# Mutating a nanobody against the helical surface of FliE

The surface this nanobody covers is helical and chemically mixed, with acidic side chains, uncharged polar groups and exposed hydrophobic residues. It belongs to the flagellar hook-basal body complex protein FliE from Proteinivoraceae. Every structure here is computed, and every verdict on binding comes from a prediction about the interface, with nothing measured.

Target sequence: MIERIGANLNLTQRQGTTTNNKGFGYYLQNALKEVNRLEKEADNLTKKLAAGENVDLHDVMIATEKANIALQLTVQVRNKAVEAYNEIMRMQV

Starting nanobody: EVQLVESGGGLVQTGDSLRLSCAASGSSSIIYIMAWFRQAPGKQRELVARVNSRGSTIYADFAKVRFTISRDTAKQTVYLQMSSLRPEDTAVYYCAVSAGARWYWGQGTQVTVSS

Predicted structure:
């Protein structure tokens, strides 16, 4: 019945006051690295198809679409974040 | 909706050259990939070459020496320059583009290479 009292221990962080504060640019760069990875995967499949290796055209087309979608989403997220930042800055004096 | 208009096919002799072109229209998205495929009767459709939005190209082994893909971004047009044509190049050649997270195909243009 009262076992929750022990589970509510107030543990403080043992690390110093410096926080690991990763800015938006860090996350945007990581998203762009993922886009580049997906593009390389699609290009590798395309090269295998071009060499006559056992690769299905459908798989090449899907991998290409994934890379394109990832790029478009990353650009749109960046653009929306810039719009939101600009809107917040307009609210201030 | 992307629409593709292919041209430049025809009947030629062994050793001749042809230039295929394919104009893309109606896309509100950047065209990510432009490519040429071909399909001979009774065979599977195979990649000839593709070019991405940065101008990087990939060629099938049979095309590396004799064929050149290029694109004109302003006209949204892809070209395939085919040289030293052989009877085994006889096929329907299809334009394909990747835009707006979809692939679009042309109707194809016949290339026939006689002995």
């Amino acid at each position: 019945m009262i076992e929750r009292i022990g589970a509510n221990l107030n543990l403080t962080q043992r690390q110093g006051t410096t926080t690991n504060n990763k800015g938006f640019g860090y996350y945007l760069q990581n998203a762009l690295k993922e886009v580049n990875r997906l593009e390389k995967e699609a290009d590798n499949l395309t090269k295998k198809l071009a060499a006559g290796e056992n690769v299905d055209l459908h798989d090449v087309m899907i991998a290409t679409e994934k890379a394109n979608i990832a790029l478009q989403l990353t650009v749109q997220v960046r653009n929306k974040a810039v719009e939101a930042y600009n809107e917040i800055m307009r609210m201030q004096v | 909706e992307v629409q593709l208009v292919e041209s430049g096919g025809g009947l030629v002799q062994t050793g001749d050259s042809l230039r295929l072109s394919c104009a893309a229209s109606g896309s509100s998205s950047i065209i990510y990939i432009m490519a040429w495929f071909r399909q001979a009767p009774g065979k599977q459709r195979e990649l000839v070459a593709r070019v991405n939005s940065r101008g990087s190209t990939i060629y099938a082994d049979f095309a590396k020496v004799r064929f050149t893909i290029s694109r004109d971004t302003a006209k949204q047009t892809v070209y395939l320059q085919m040289s030293s044509l052989r009877p085994e190049d006889t096929a329907v050649y299809y334009c394909a583009v990747s835009a707006g997270a979809r692939w679009y195909w042309g109707q194809g243009t016949q290339v026939t290479v006689s002995s």

Residues are numbered sequentially along each chain, without an antibody numbering scheme. In the starting model, the binder's CDR2 loop faces target E39, D43, T46 and K47. CDR1 reaches target E39, T64 and N68, CDR3 lies along the stretch from M61 to I69, and framework residues cover target L49, A50, L57 and M61. Each mutant is made from, and compared with, the best design so far, called the parent.

## Y32V/I33L/R54W/I58V

Binder Y32 hydrogen-bonds to target E39 and rests against T64 and N68, while binder I33 grazes T64. In CDR2, R54 forms a salt bridge with target E39, and I58 lies across target D43, T46 and K47.

The mutant comes out far behind in the prediction, and the model cannot place it reliably. Removing two polar partners of E39 is a plausible cause, though four simultaneous mutations leave the blame unassigned.

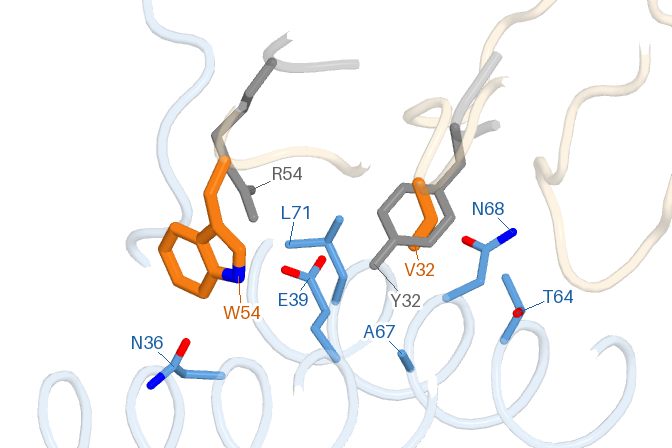
Y32V and R54W near target E39, T64 and N68, with old side chains gray, new ones orange and target residues blue. Only one of the repeated predictions is pictured each time, with dashes for its possible hydrogen bonds; some don't hold up in repeat predictions, and the text doesn't count them.

## Y32F/R54K/I58T/A101S

These mutations remove the Y32 hydroxyl and exchange R54, another partner of target E39, for lysine. They also add hydroxyls at binder I58, which covers target T46, and A101, which touches target I69.

Predicted binding is greatly reduced, and no dependable pose emerges. Even conservative changes may add up: phenylalanine cannot make tyrosine's hydrogen bond, and lysine offers less extensive hydrogen bonding than arginine.

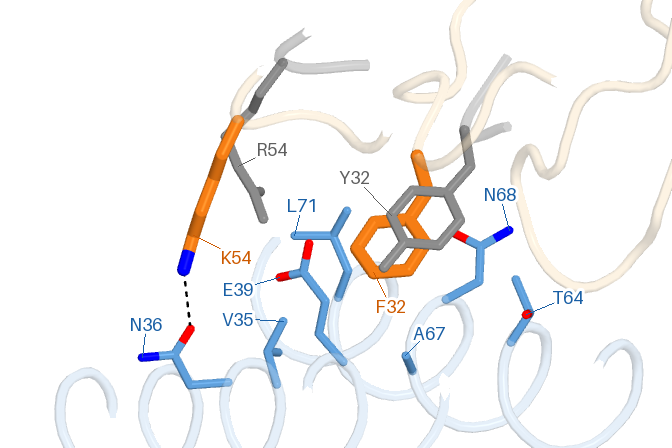
Y32F and R54K beside target E39, T64 and N68.

## S29D/S53I/S98N/R102S

Binder S29 and S53 have no consistent contact with the target. In CDR3, S98 only brushes target T64 and N68, and R102 just reaches target E65.

This combination is predicted to be helpful and becomes the parent. N98 now sits against T64 and hydrogen-bonds to N68. D29 and I53 find no steady partner, S102 remains marginal, and binder A60 loses contact with target A50. The longer reach of asparagine is the most visible explanation, but its contribution is not isolated.

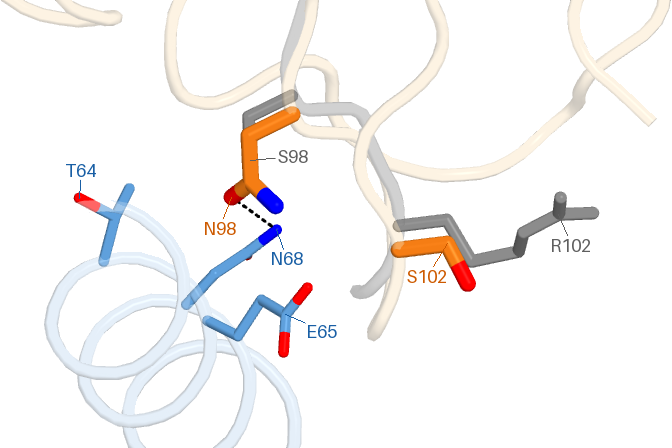
S98N and R102S with target T64, E65 and N68.

## I33F/R50I/R54K/W103F

In the new parent, binder I33 rests on target T64, while R50 and R54 form salt bridges with target D43 and E39, respectively. Binder W103 covers target M61, T64 and E65 and hydrogen-bonds to the M61 backbone.

The set is computed to be strongly unfavorable, leaving the pose uncertain. Isoleucine cannot form a salt bridge, and phenylalanine lacks tryptophan's ring NH, so either loss could contribute.

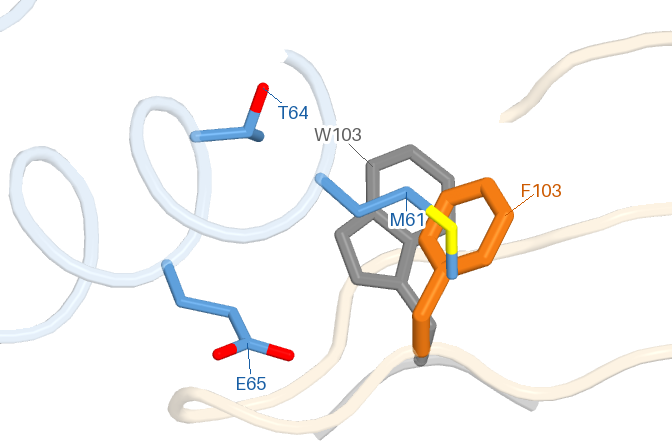
W103F laid onto the parent's pose, beside target M61, T64 and E65.

## I33L

Binder I33, in contact with target T64, becomes leucine, which has the same size but branches farther from the backbone.

Predicted binding is improved, and L33 is carried forward. It touches target T64 and N68 only lightly. Binder A60 regains target A50, while binder Y32 loses its contacts with E39 and T64. The gain belongs to this mutation, although the contacts do not readily explain it. I33L was also in the first mutant, which shows how a group can conceal a useful change.

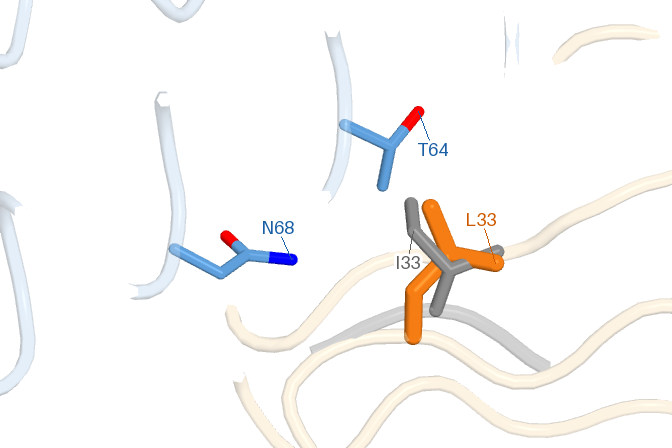
I33L next to target T64 and N68.

## R50L/N98Y

Leucine replaces binder R50, the salt-bridge partner of target D43. Tyrosine replaces binder N98, which lies against target T64 and hydrogen-bonds to N68.

By the model, this mutant is much less likely to bind, and it has no reliable placement. The lost charge pair, a bulky ring in place of a compact amide, or both may be responsible.

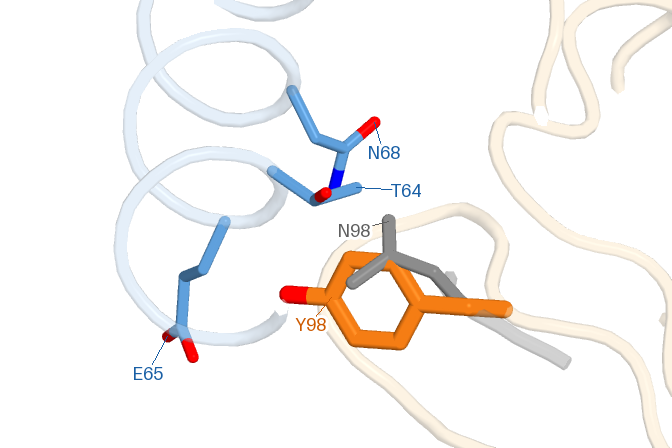
N98Y among target T64, E65 and N68.

## L33A/R54F

Binder L33, lightly touching target T64 and N68, shrinks to alanine. Binder R54, salt-bridged to target E39, becomes phenylalanine.

The pair comes out ahead in the prediction and is the new parent. F54 lies against E39, and A33 just brushes T64. Elsewhere in CDR1, D29 gains a hydrogen bond to target Q72, and I30 settles against target N68, bonding to it through the binder backbone. Binder A60 and D61 lose their contacts with target A50.

Perhaps the smaller residue lets CDR1 approach the helix while the ring covers the aliphatic part of E39. The two effects cannot be separated, but this background evidently needs no salt bridge at position 54.

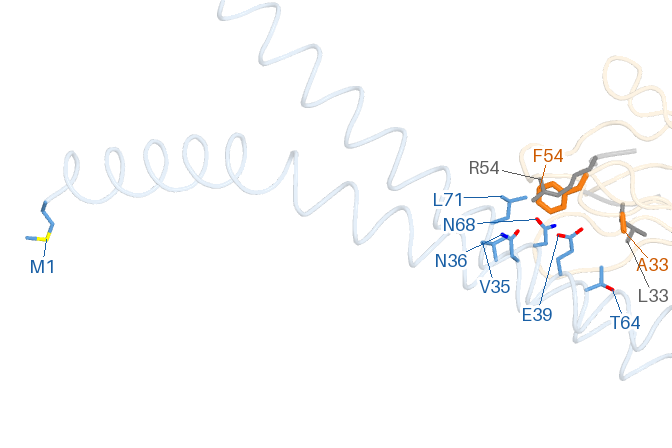
R54F and L33A with target V35, E39, T64 and N68.

## I30F/A33V/F54Y/A99L

All four side chains grow. Binder I30 contacts target N68, L71 and Q72, and F54 covers target E39. Binder A33 and A99 skim T64 and N68, respectively.

Predicted binding is reduced, so the parent stays. Y54 adds a hydrogen bond to E39, V33 remains marginal, and binder D61 recovers its backbone bond to target A50. However, F30 and L99 have no steady contact, binder D29 loses Q72, and Y32 leaves target T64 and A67. The added bulk may lift CDR1 away, outweighing the new bonds.

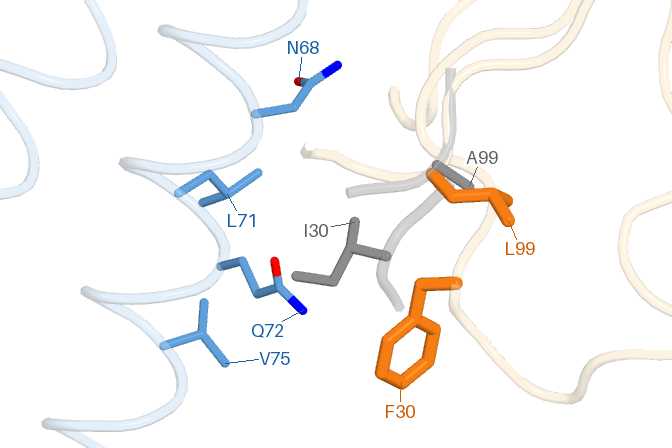
I30F and A99L near target N68, L71 and Q72.

## N52D

Binder N52 hydrogen-bonds to target E39. Aspartate keeps nearly the same shape but turns the amide into a carboxylate.

This single mutation is predicted to be very harmful. D52 still touches E39, placing a negative charge close to both it and target D43, and the distant bond from binder D29 to target Q72 disappears. Charge repulsion at this acidic patch is the likely reason.

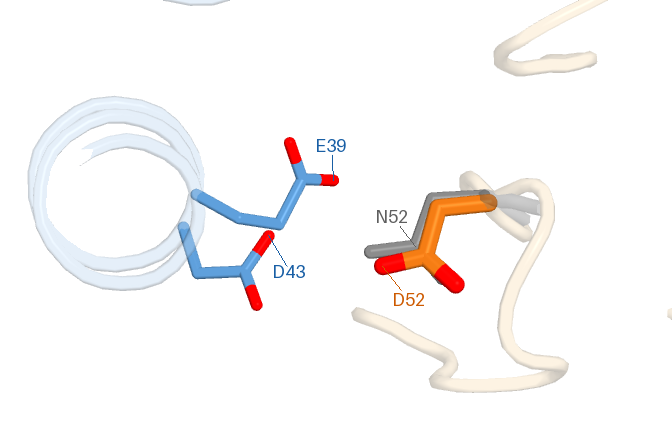
N52D facing target E39 and D43.

## D29R/Y59L/N98F/S102D

Binder D29 hydrogen-bonds to target Q72, and N98 bonds to target N68 while touching T64. Binder Y59 and S102 make only glancing contact with target A50 and E65, respectively.

The prediction puts this mutant far behind, without a trustworthy pose. F98 cannot supply the amide's hydrogen bond, and D102 would bring like charge near E65, though neither explanation is tested alone.

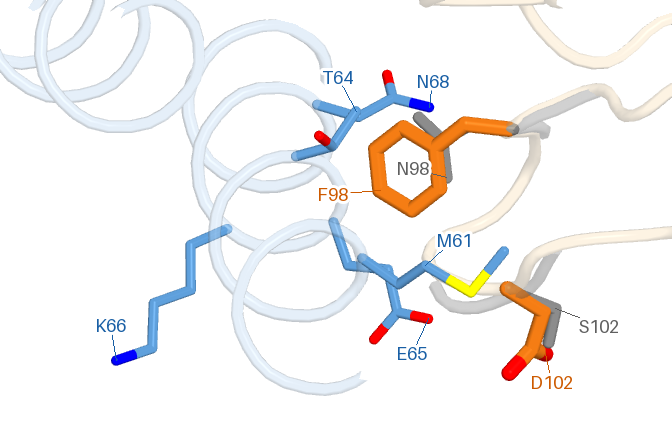
N98F and S102D overlaid on the parent's pose, with target T64, E65 and N68.

## D29H/I30E/Y32H/N98I

These mutations surround target N68, which binder I30, Y32 and N98 all contact. I30 also reaches target L71 and Q72, Y32 meets T64 and A67, and binder D29 bonds to Q72.

Predicted binding drops sharply. H29 and E30 make no lasting contact, H32 rests on N68 and L71, and I98 touches target T64, E65 and N68 without a hydrogen bond. Binder A101 also leaves target I69. A new salt bridge from binder R50 to target E39 apparently cannot make up for the bonds lost around N68 and Q72.

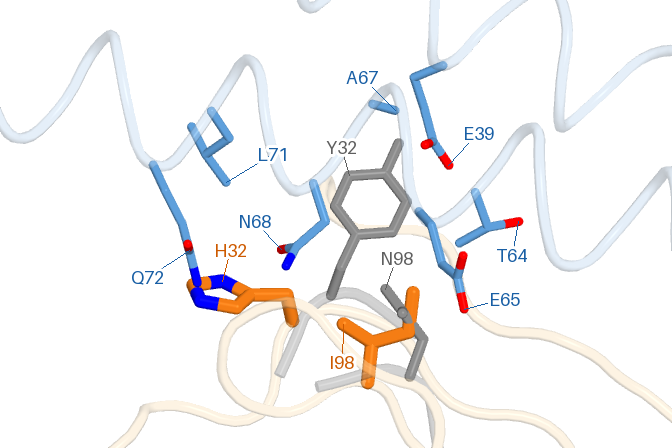
Y32H and N98I around target T64, E65, N68 and L71.

## F54L/S56I

Binder F54 lies against target E39, and binder S56 hydrogen-bonds to target D43. Both become branched aliphatic residues.

The result is computed to be highly unfavorable, and its pose is unresolved. Isoleucine would leave D43 with a nonpolar neighbor in place of a hydroxyl, and losing the flat ring at position 54 may add to the cost.

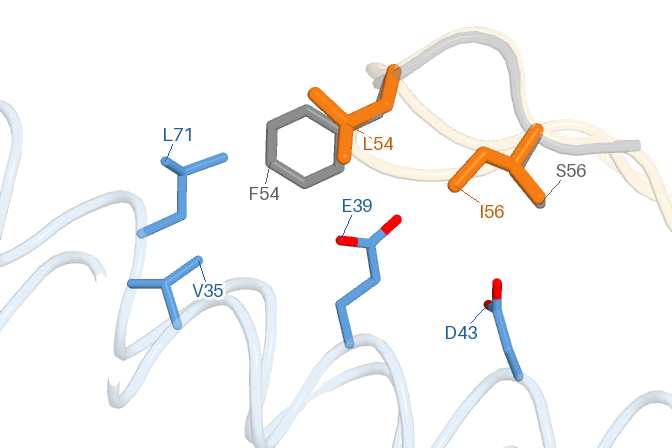
F54L and S56I placed on the parent's pose, near target E39 and D43.

## I30L/Y32R/A99S/G100R

Binder I30 and G100 both hydrogen-bond to target N68 through their backbones. Binder Y32 covers target T64, A67 and N68, and A99 grazes N68.

The model finds this mutant far less likely to bind and offers no convincing complex. Backbone bonds depend on loop shape, so replacing glycine with arginine could disrupt one, although the CDR1 changes may matter as much.

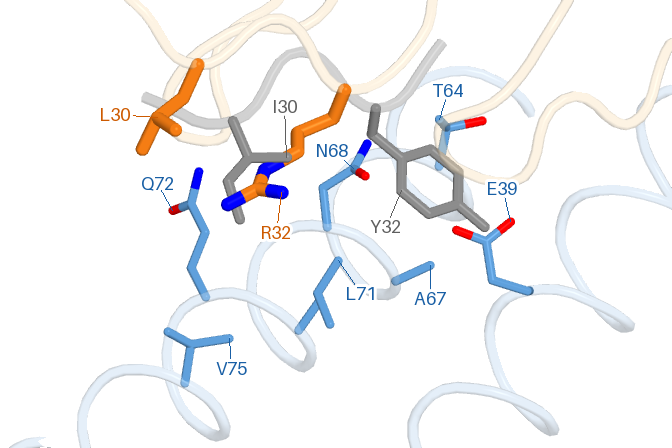
Y32R and I30L by target T64, N68, L71 and Q72.

## S102N

Binder S102, at the edge of contact with target E65, becomes the somewhat larger asparagine.

Predicted binding is essentially unchanged, and the parent keeps serine. N102 touches E65 just as faintly, suggesting that this peripheral position accepts either neutral polar side chain.

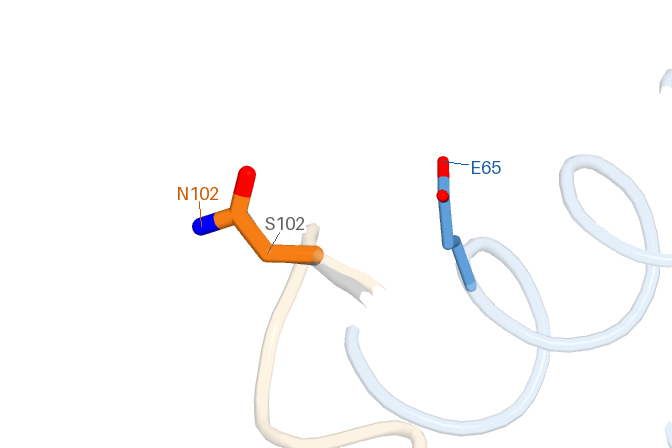
S102N beside target E65.

## N52T

Threonine, uncharged and shorter, replaces binder N52, a hydrogen-bond partner of target E39.

The mutation is predicted to be harmless but brings no clear gain, so it is not kept. T52 hardly reaches E39, and binder Y32 forms a hydrogen bond to that residue instead. Binder I53 loses target L71, and S56 loses its bond to target D43. Compared with N52D, this suggests that avoiding negative charge here matters more than preserving the asparagine's bond.

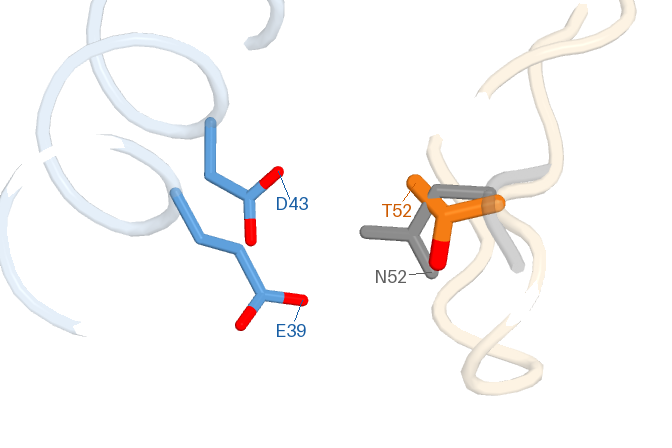
N52T with target E39 and D43.

## F54N/I58W

Binder F54, resting on target E39, becomes a small amide. Binder I58, lying across target D43, T46 and K47, becomes tryptophan.

This mutant falls well behind in the prediction, by a large margin and with no secure pose. Tryptophan may be too large for the space against the helix, while asparagine gives up the ring's broad contact surface.

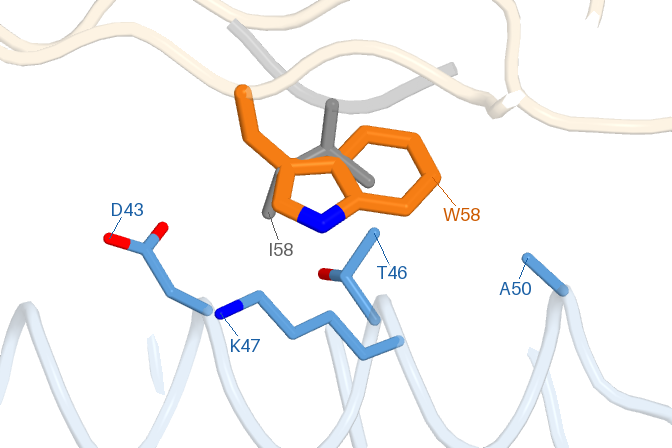
I58W against target D43, T46 and K47.

## R50N/F54Y/G100N/W103I

In CDR2, R50 pairs with target D43 and touches T46, and F54 covers target E39. In CDR3, the G100 backbone bonds to target N68, while W103 spans target M61, T64 and E65 and bonds to the M61 backbone.

Together the mutations are predicted to be severely harmful, and the model settles on no clear arrangement. Weakening anchors in two loops at once is a reasonable explanation.

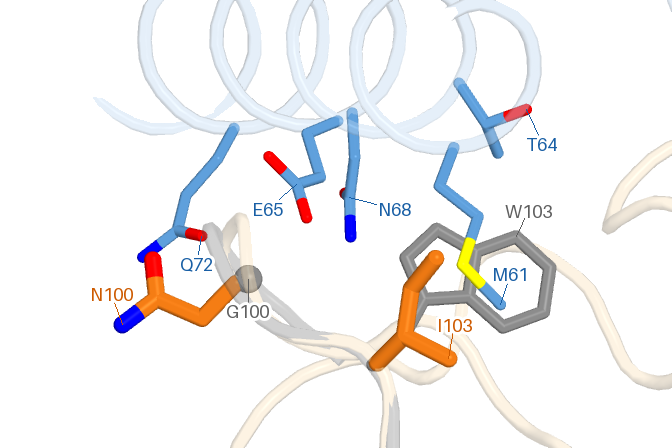
W103I and G100N superimposed on the parent's pose, with target M61, T64, E65 and N68.

## S56I/Y59Q

Isoleucine replaces binder S56, which hydrogen-bonds to target D43, and glutamine replaces Y59, which skims target A50.

Binding is much less likely, by the model, and the new contacts cannot be read with confidence. Both mutants containing S56I fare badly, which casts suspicion on it without isolating it. Since N52T loses the same hydrogen bond harmlessly, isoleucine's nonpolar bulk may be the greater problem.

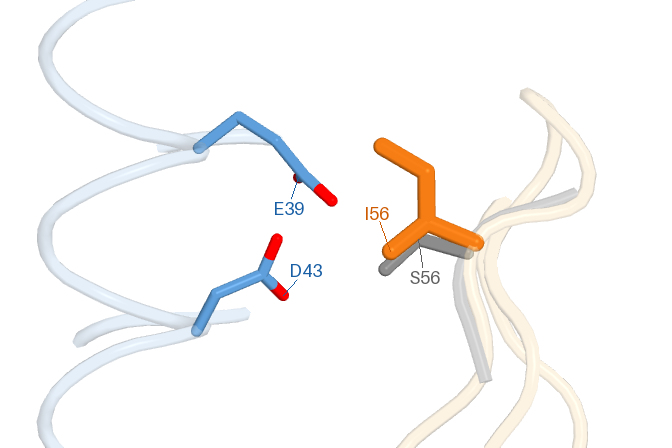
S56I near target E39 and D43.

## N52K/S56T/Y59M/A101N

Binder N52 and S56 hydrogen-bond to target E39 and D43, respectively. Binder Y59 brushes target A50, and A101 sits on target I69.

Predicted binding is greatly reduced. K52 forms a salt bridge with D43, and binder A60 and D61 gain contacts around target A50 and A51. Yet T56 has no steady partner, M59 and N101 touch only lightly, and binder D29 and I30 lose their bonds to target Q72 and N68. The nanobody may be tilting toward its framework at the expense of CDR1, a trade the new salt bridge does not appear to repay.

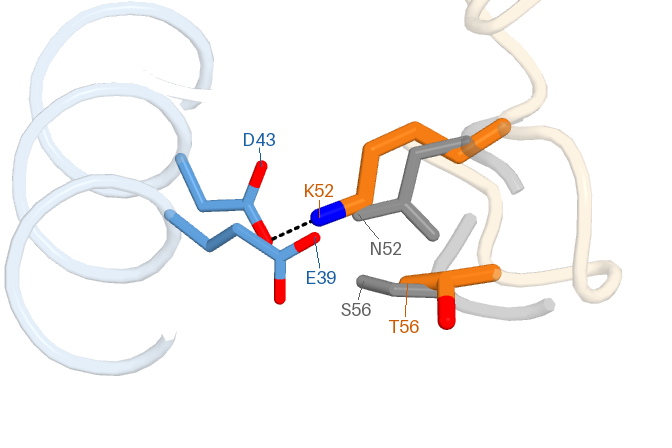
N52K and S56T facing target E39 and D43.

## The resulting design: S29D/I33A/S53I/R54F/S98N/R102S

The best design overall is the parent established by L33A/R54F. It comes out far ahead of the starting nanobody in the prediction, with a confidently modelled interface.

Final sequence: EVQLVESGGGLVQTGDSLRLSCAASGSSDIIYAMAWFRQAPGKQRELVARVNIFGSTIYADFAKVRFTISRDTAKQTVYLQMSSLRPEDTAVYYCAVNAGASWYWGQGTQVTVSS

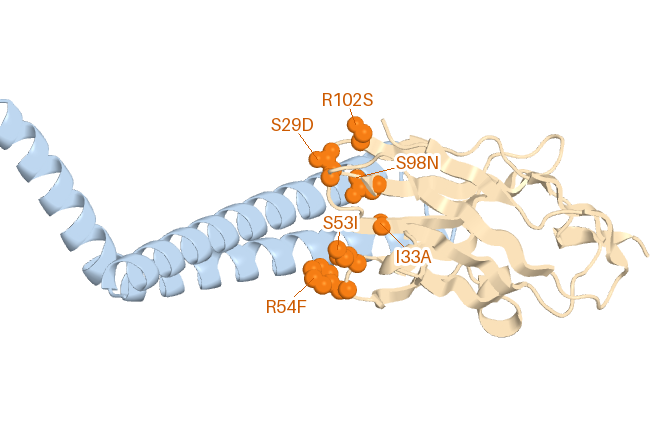
The whole final complex, with the target pale blue, the binder pale orange and side chains that differ from the start as orange spheres.

## What this surface wants from a binder

At the acidic patch of target E39 and D43, the predictions favor a mixed CDR2: arginine at binder position 50 for the salt bridge, a neutral asparagine or threonine at 52, and a small serine at 56. Nonpolar side chains surround them, with binder F54 on target E39, I58 across D43, T46 and K47, and I53 on L71.

Around target N68 and Q72, they favor a close fit of CDR1 and CDR3. The amide of binder N98 and the backbones of I30 and G100 all hydrogen-bond to N68, while binder D29 bonds to Q72. An aromatic Y32 lies along the helix beside a small A33. Binder A101 covers target I69, and W103 provides both a broad ring and a hydrogen bond at target M61. Framework residues F37, L47 and W105 cover target L49, A50, L57 and M61, though no mutant tests them.

The clearest thing to avoid, by the model, is negative charge at binder position 52. Evidence from combined mutations, which is less certain, also weighs against replacing R50, Y32 or W103, adding bulk at 56, 58 or 100, and putting large hydrophobic residues at 98. Position 102 appears more forgiving of neutral polar changes. Across the interface, the predictions favor keeping CDR1 seated against target N68 and Q72 over gaining an extra salt bridge or hydrogen bond elsewhere.